Editing a minibinder against a GFA family protein

The target is a GFA family protein from Pseudomonadota.

Target sequence: MTDGMNGRCLCGNLQFAVRGKRLWVAHCHCDSCRRNTGSAVATFVGYNKDQLTYTRGERKFYESSPGVRRGFCADCGTPMTYEADRCPEEVHLYVSTLDEPGAYRPQLHVFFAERIPWMDLNDDLPRYQGLTPGAEPASWGPLHDQTEGHKG

Starting binder sequence: NDFDVDVDDIDLDQAQTDKELAKYRGWDYESFMALIDKTEEQIKNATDPEEVFRLYRELLIVNIAKALSFFFSKKHV

Structure prediction before any mutation:
């Protein structure tokens, strides 16, 4: 396996390459990511920004909330990247924009509580309902339904 | 070294991953970065295949915990 992977937007005017080891691969079920992509689920791979080189074109950005930038191709609209000031060295790419997306197996689900009820992925991967540190329910584990003892 | 572990070869199960992630709850950004740097240095220096796999798995877990703490928040609208 090589340490390089190329990707592009739909029209090809925005192209990139990544090098080195990916950080993780995750399915995100959150409402914002579904709206941003027009998809029932968004599959991300995490990289450090220094692993990513744009080889053609440049992103346009939408600041969806303070300190959050969603990059896209200005010509065709393809969603390309997600970045946040809270973790400035990381960039998240959509696996679907990689030339060989099959080389990127997901390892977990995040925001599973926001999943569209008919979106069933047939895997045994860990599922995390919706996570933030601090004052929110700090469980990174699955939400338990009430019939399985959580109410008991 | 000779033991370049592919992230795709690291299997995660719910119960074990819950336990591993729990120890990183409430960590600040600088603590995550320090541990990642230390773990990456340990990988460079390790020669035992079982230790290298363990370190890569730890690195994966730490990177996931960091992303859950700072990226995958409901404030990201």
């Amino acid at each position: 396996m090589t340490d390089g992977m190329n990707g592009r937007c739909l029209c090809g005017n925005l192209q990139f390459a990544v090098r080195g080891k990916r950080l993780w691969v995750a399915h995100c079920h959150c409402d914002s990511c579904r709206r941003n992509t027009g998809s029932a689920v968004a599959t991300f791979v995490g990289y450090n920004k220094d692993q990513l080189t744009y080889t053609r074109g440049e992103r346009k950005f939408y600041e969806s909330s303070p300190g959050v930038r969603r990059g896209f191709c200005a010509d065709c609209g393809t969603p390309m990247t997600y970045e946040a000031d809270r973790c400035p060295e990381e960039v998240h790419l959509y696996v679907s924009t990689l030339d060989e997306p099959g080389a990127y197996r997901p390892q977990l689900h995040v925001f599973f509580a926001e999943r569209i009820p008919w979106m069933d992925l047939n895997d045994d991967l860990p599922r995390y309902q919706g996570l933030t540190p601090g004052a929110e329910p700090a469980s990174w584990g699955p939400l338990h339904d009430q019939t399985e003892g959580h109410k008991g | 070294n000779d033991f370049d572990v592919d992230v795709d070869d690291i299997d995660l199960d719910q119960a074990q991953t819950d336990k591993e992630l729990a120890k990183y709850r409430g960590w600040d950004y600088e603590s995550f970065m320090a541990l990642i740097d230390k773990t990456e240095e340990q990988i460079k220096n390790a020669t035992d295949p079982e230790e290298v796999f363990r370190l890569y798995r730890e690195l994966l877990i730490v990177n996931i915990a960091k992303a859950l703490s700072f990226f995958f928040s409901k404030k990201h609208v």

All structures here are computed rather than measured, so every effect on binding is a prediction.

Trial 1 makes the binder edits F70L and K74A, and predicted binding is stronger. In helix 3, Leu70 keeps the backbone hydrogen bond to target Arg86 and adds contact with Cys87. Lys74 only grazes the target, as does its replacement. The binder's tail also gains contacts, with His76 reaching target Cys33 and Phe44. Neither edit can take the credit alone, and both enter the parent, the design on which further edits are made.

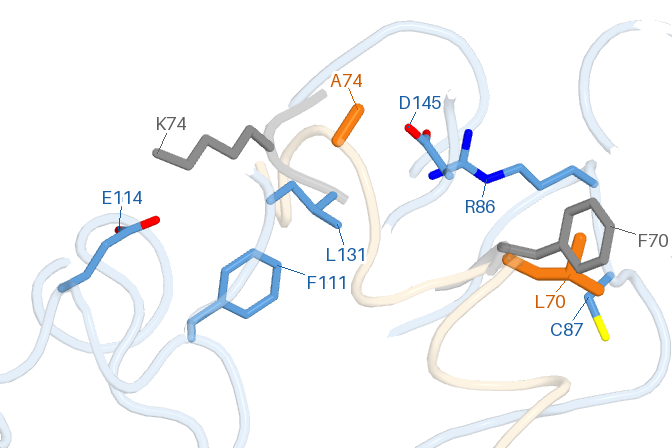
F70L and K74A, with old side chains gray and new ones orange, beside target Arg86, Cys87, Phe111 and Leu131 in blue. These views use one predicted model apiece and draw its polar contacts as dashes; the text counts only contacts that most of the models share.

Trial 2 tries S69A and A74K, and predicted binding is about the same. Ala69 meets target Trp140, which serine does not, while the restored lysine brushes target Phe111. Lysine at 74 thus seems tolerable, at least alongside Ala69. The parent stays.

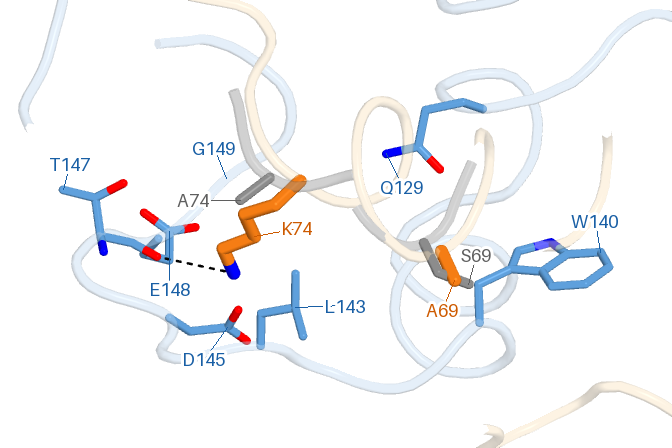
S69A and A74K with target Gln129, Trp140, Leu143 and Asp145.

Trial 3, Q16S, leaves the modelled interface about as good as the parent's. Neither side chain at this helix 1 position consistently reaches the target, which probably explains the indifference. The edit is dropped.

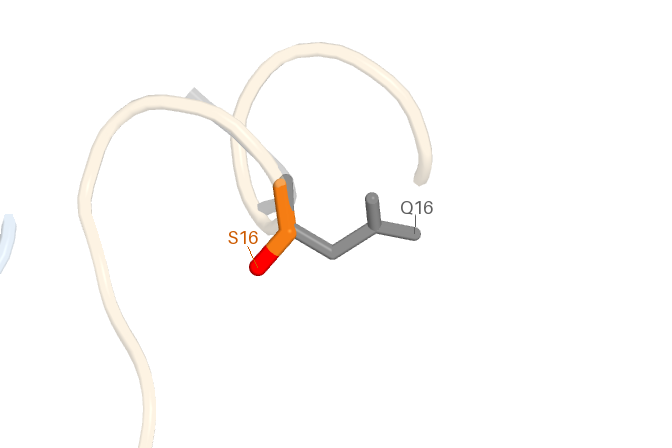
Q16S, with no target residue close enough to draw.

Trial 4 combines D9E and N63V, and the modelled interface deteriorates. Loop residue 9 loses a marginal contact with target Arg105. In helix 3, Val63 keeps asparagine's contact with target Leu23 and adds Trp24. These contacts do not explain the decline, though a beta-branched residue such as valine generally suits helices poorly. Neither edit is kept.

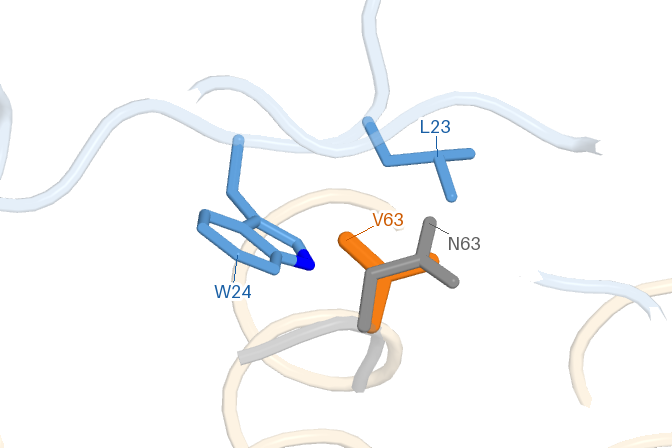
N63V beside target Leu23 and Trp24.

With D18H and A74E in trial 5, predicted binding is weaker. In helix 1, Asp18 hydrogen-bonds to target Tyr128, whereas histidine lies against Glu136 and Pro137. Glu74 remains peripheral. Binder Asp11 also loses its salt bridge to target Arg105, and binder Val7 its backbone bond to target Gln107. The lost polar links may be the cost, and the parent stands.

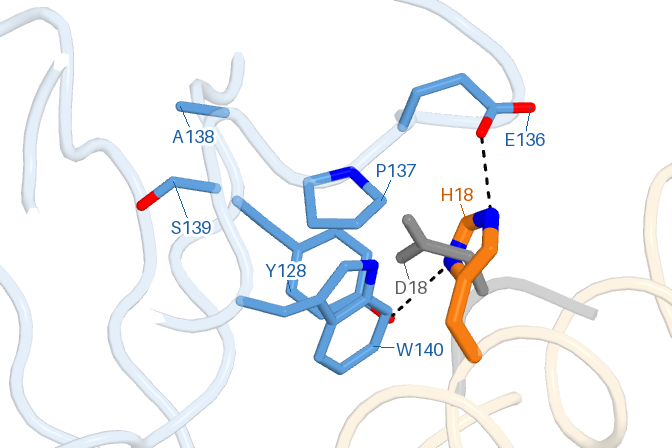
D18H among target Tyr128, Glu136, Pro137 and Trp140.

Trial 6 makes V77L, with little change in predicted binding. The binder's terminal valine rests against target Ser65 and bonds through its backbone to Ser64, while leucine only skims that area. Those contacts appear dispensable. The parent keeps valine.

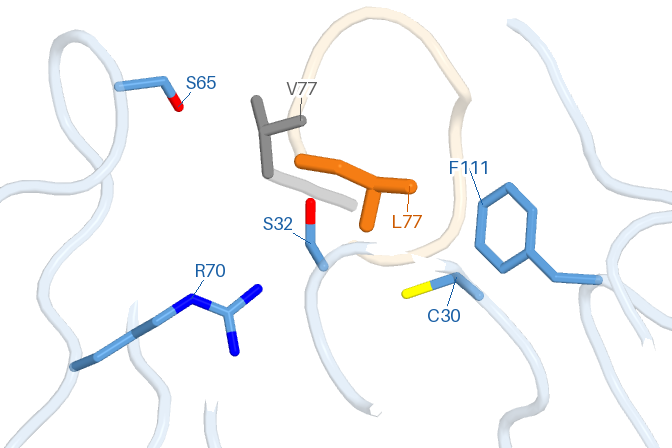
V77L near target Ser32, Ser65 and Arg70.

Trial 7 pairs N63I with S73L, and predicted binding weakens. Ile63 still meets target Leu23, but residue 73 trades contact with target Leu131 for a faint approach to Arg86. The binder shifts, separating its Ile64 from target Trp24 and breaking its Leu70 backbone bond to target Arg86. Either branching at 63 or bulk at 73 could be responsible. Both edits are discarded.

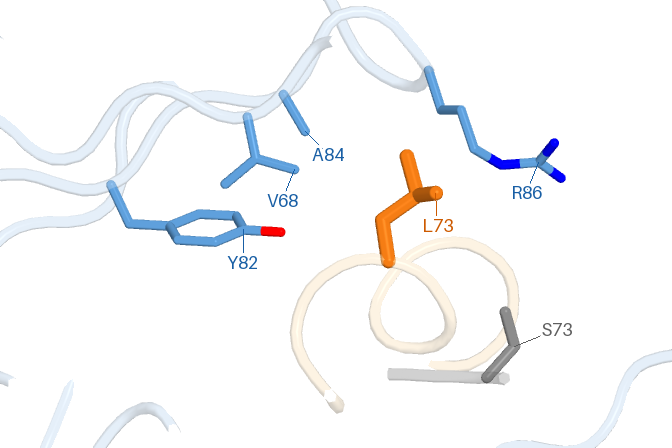
S73L, with the old binder laid onto the new pose, near target Val68, Tyr82, Ala84 and Arg86.

Trial 8 introduces L60K and L70I, and the modelled interface deteriorates sharply. In helix 3, Leu60 sits against target Trp24 and Gln107, while lysine retains only a trace of the Gln107 contact. Ile70 keeps the same partners as leucine. The pose moves, and the binder's N-terminal loop loses links to target Arg105 and Gln107. Replacing a hydrophobic contact with a charge is the likelier cause, though it is not tested alone. The parent is unchanged.

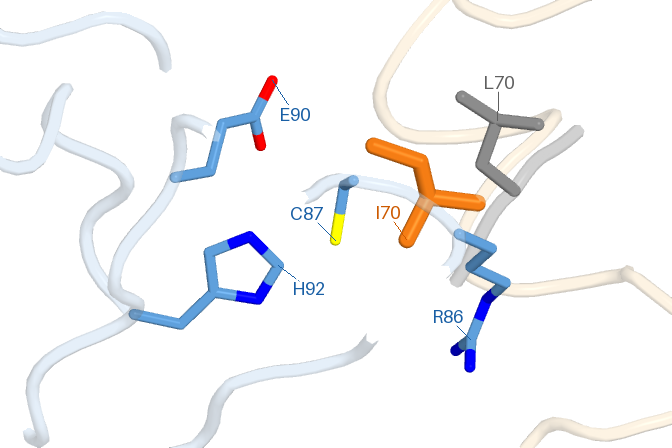
L70I beside target Arg86, Cys87, Glu90 and His92.

In trial 9, S69K and F71V leave predicted binding roughly level. Lys69 gains contact with target Trp140. Val71 holds target Tyr82, Cys87 and His92 but gives up Ala84 and Glu90, suggesting that the large ring at 71 is not essential. Neither edit is adopted.

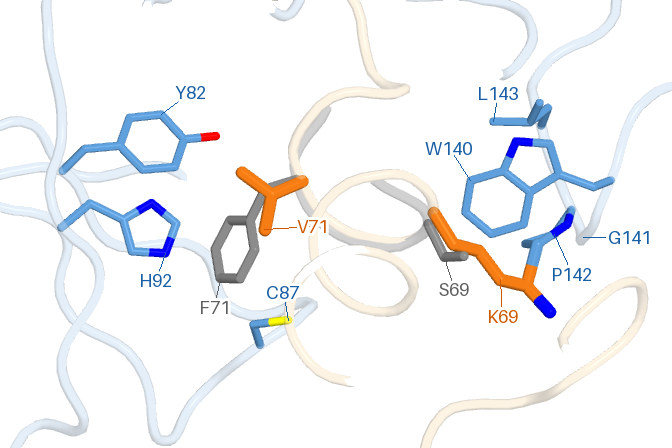
F71V and S69K with target Tyr82, Cys87, His92 and Trp140.

Trial 10, L12M, makes no clear difference to predicted binding. Methionine fills the same hydrophobic role in the loop, against target Gln107 and Pro126. Binder Asp11 loses its salt bridge to target Arg105 without evident cost. Leucine stays.

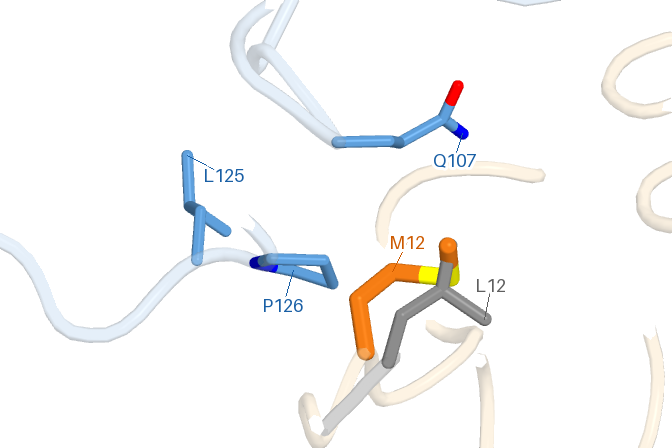
L12M beside target Gln107, Leu125 and Pro126.

Trial 11 makes D11N and N63V, giving weaker predicted binding. Neutral Asn11 forms a hydrogen bond to target Arg105 in place of the salt bridge, and Val63 again contacts target Leu23 and Trp24. Since trial 10 tolerates losing that bridge, suspicion leans toward branching at 63, though a second edit always accompanies it. The pair is dropped.

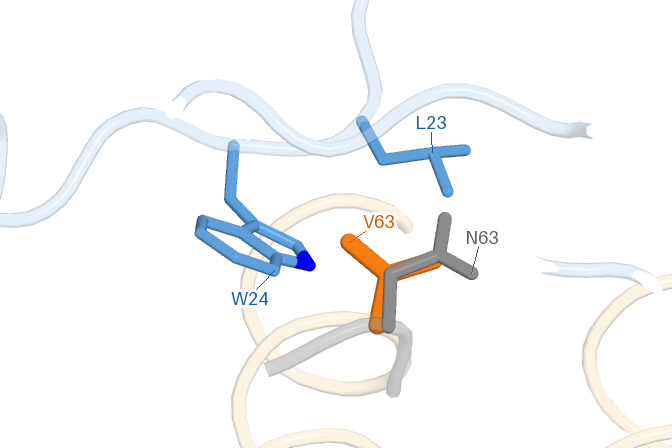
N63V with target Leu23 and Trp24.

After D4T and Y56G in trial 12, predicted binding holds about steady. Target Lys21 loses both its salt bridge with binder Asp4 and its contact with binder Tyr56. Meanwhile, binder Ser73 and Ala74 gain backbone hydrogen bonds with target Leu131, which may compensate. The parent is retained.

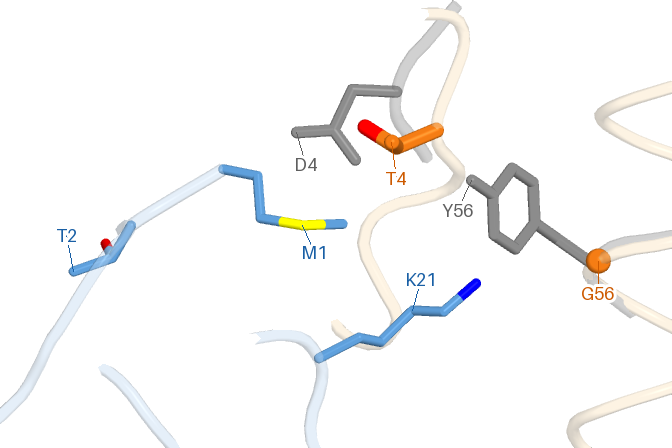
D4T and Y56G near target Met1, Thr2 and Lys21.

Trial 13 combines L68M and F71A, and the modelled interface improves. Where Leu68 only grazes target Val110, the longer, flexible methionine reaches target Tyr128. Ala71 gives up phenylalanine's broad packing and makes a backbone hydrogen bond to target Tyr82. The binder resettles, bringing its Phe72 against target His92, although its His76 leaves target Cys30 and Cys33. Less bulk at 71 may let helix 3 seat more favorably, but the two effects cannot be separated. Both edits join the parent.

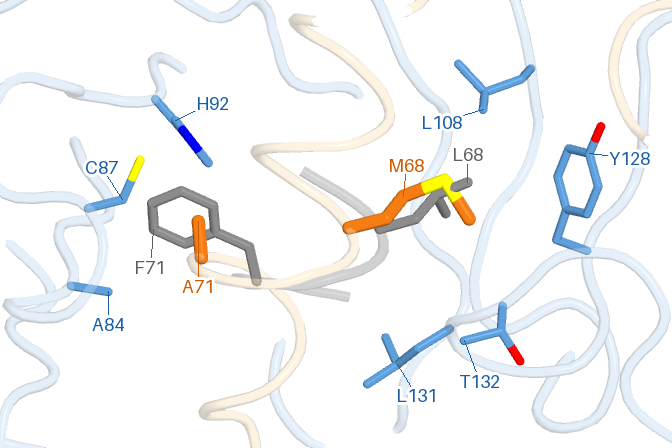
F71A and L68M among target Ala84, Cys87, His92, Leu108 and Tyr128.

Trial 14 tries D2G and F53K, and predicted binding is much as before. Neither the N-terminal position nor the one in helix 3 engages the target consistently, before or after. The pose shifts and binder Thr17 leaves target Pro126, apparently harmlessly. The edits are not kept.

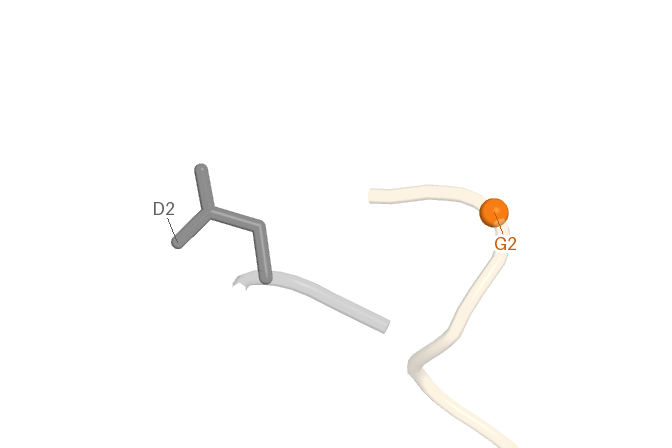
D2G, with the old binder laid onto the new pose and no target residue close enough to draw.

With L70W in trial 15, the modelled interface neither improves nor deteriorates appreciably. Tryptophan lies against target Arg86 and Cys87 just as leucine does, so the larger ring finds no new partner. As the pose shifts, binder Lys75 gains backbone bonds to target Arg70 and Tyr82, while binder Lys66 leaves target Cys87. The parent keeps Leu70.

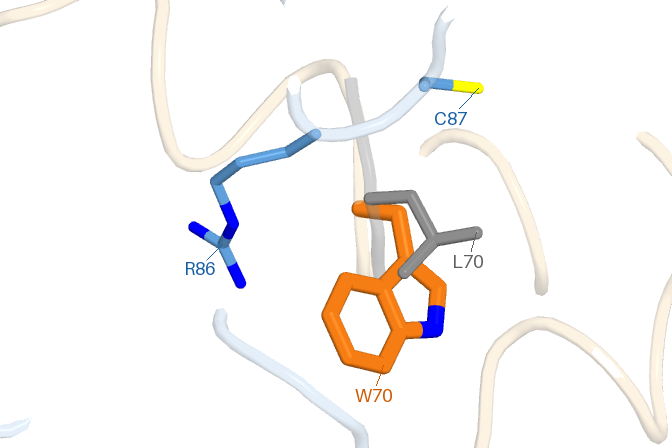
L70W beside target Arg86 and Cys87.

Trial 16 makes K75G, and predicted binding strengthens. In the binder's tail, Lys75 touches target Cys30 but puts its positive charge near target Arg70. Glycine removes that charge and forms backbone hydrogen bonds to target Arg70 and Tyr82. In the shifted pose, binder His76 settles against target Cys28, Cys30 and Phe44. Similar backbone bonds bring no gain in trial 15, so relief of repulsion and the seating of His76 plausibly matter. The edit is carried forward.

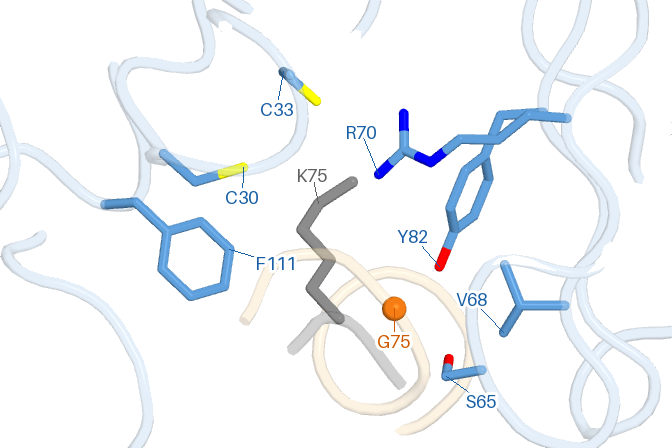
K75G among target Cys30, Cys33, Arg70 and Tyr82.

Trial 17 pairs A71F with F72H, and the modelled interface deteriorates. Phe71 regains packing with target Tyr82 and His92 but lacks alanine's backbone bond. Phe72 nestles among target Trp24, His92, Val110 and Phe111, whereas the more polar histidine keeps only Phe111 and adds Leu131. Binder Gly75 also loses its bond to target Arg70. Poorer filling of this largely hydrophobic site, renewed bulk at 71, or both may be to blame. The parent stands.

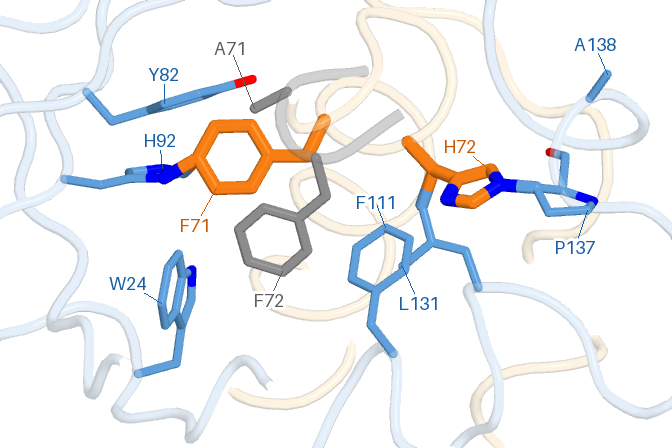
F72H and A71F with target Trp24, Tyr82, His92, Phe111 and Leu131.

Trial 18, I64F, leaves predicted binding essentially unchanged. The ring keeps isoleucine's contacts with target Trp24 and Leu108 and adds Ala26 and Gln107. Binder Phe72 loses touch with target Phe111, perhaps offsetting the gain. Isoleucine stays.

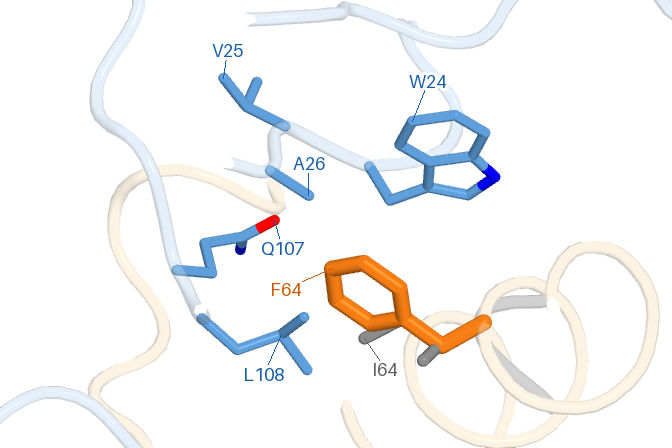
I64F beside target Trp24, Ala26, Gln107 and Leu108.

The best design is the parent from trial 16, carrying L68M, F70L, F71A, K74A and K75G. Its predicted binding is far stronger than the starting binder's, and its interface is modelled with confidence.

Final binder sequence: NDFDVDVDDIDLDQAQTDKELAKYRGWDYESFMALIDKTEEQIKNATDPEEVFRLYRELLIVNIAKAMSLAFSAGHV

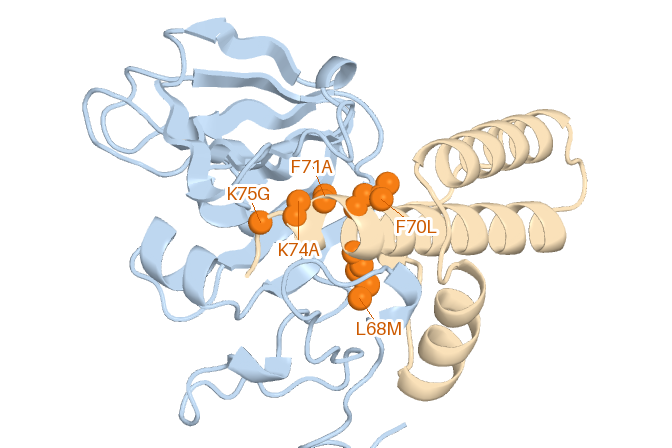
The final complex, with the target pale blue, the binder pale orange and side chains that differ from the start as orange spheres.

For this target, the predictions favor a hydrophobic face on binder helix 3. Leu60, Ile64 and Phe72 gather around target Trp24, with phenylalanine also tolerated at 64, and Met68 reaches target Tyr128 and Trp140. Alanine at 71 is favored together with Met68, and position 70 accepts leucine or tryptophan. In the tail, glycine is preferred to lysine at 75, with its backbone bonded to target Arg70 and Tyr82 and binder His76 tucked against the target's cysteines.

Polar contacts surround this face: binder Lys66 pairs with target Glu89 and Glu90, binder Asp8 with target Arg22, and binder Asp18 with target Tyr128. The predictions argue against lysine beside target Arg70. Less certainly, because the evidence comes from paired edits, they also disfavor lysine at binder position 60, beta-branched residues at 63, and histidine at 18 or 72.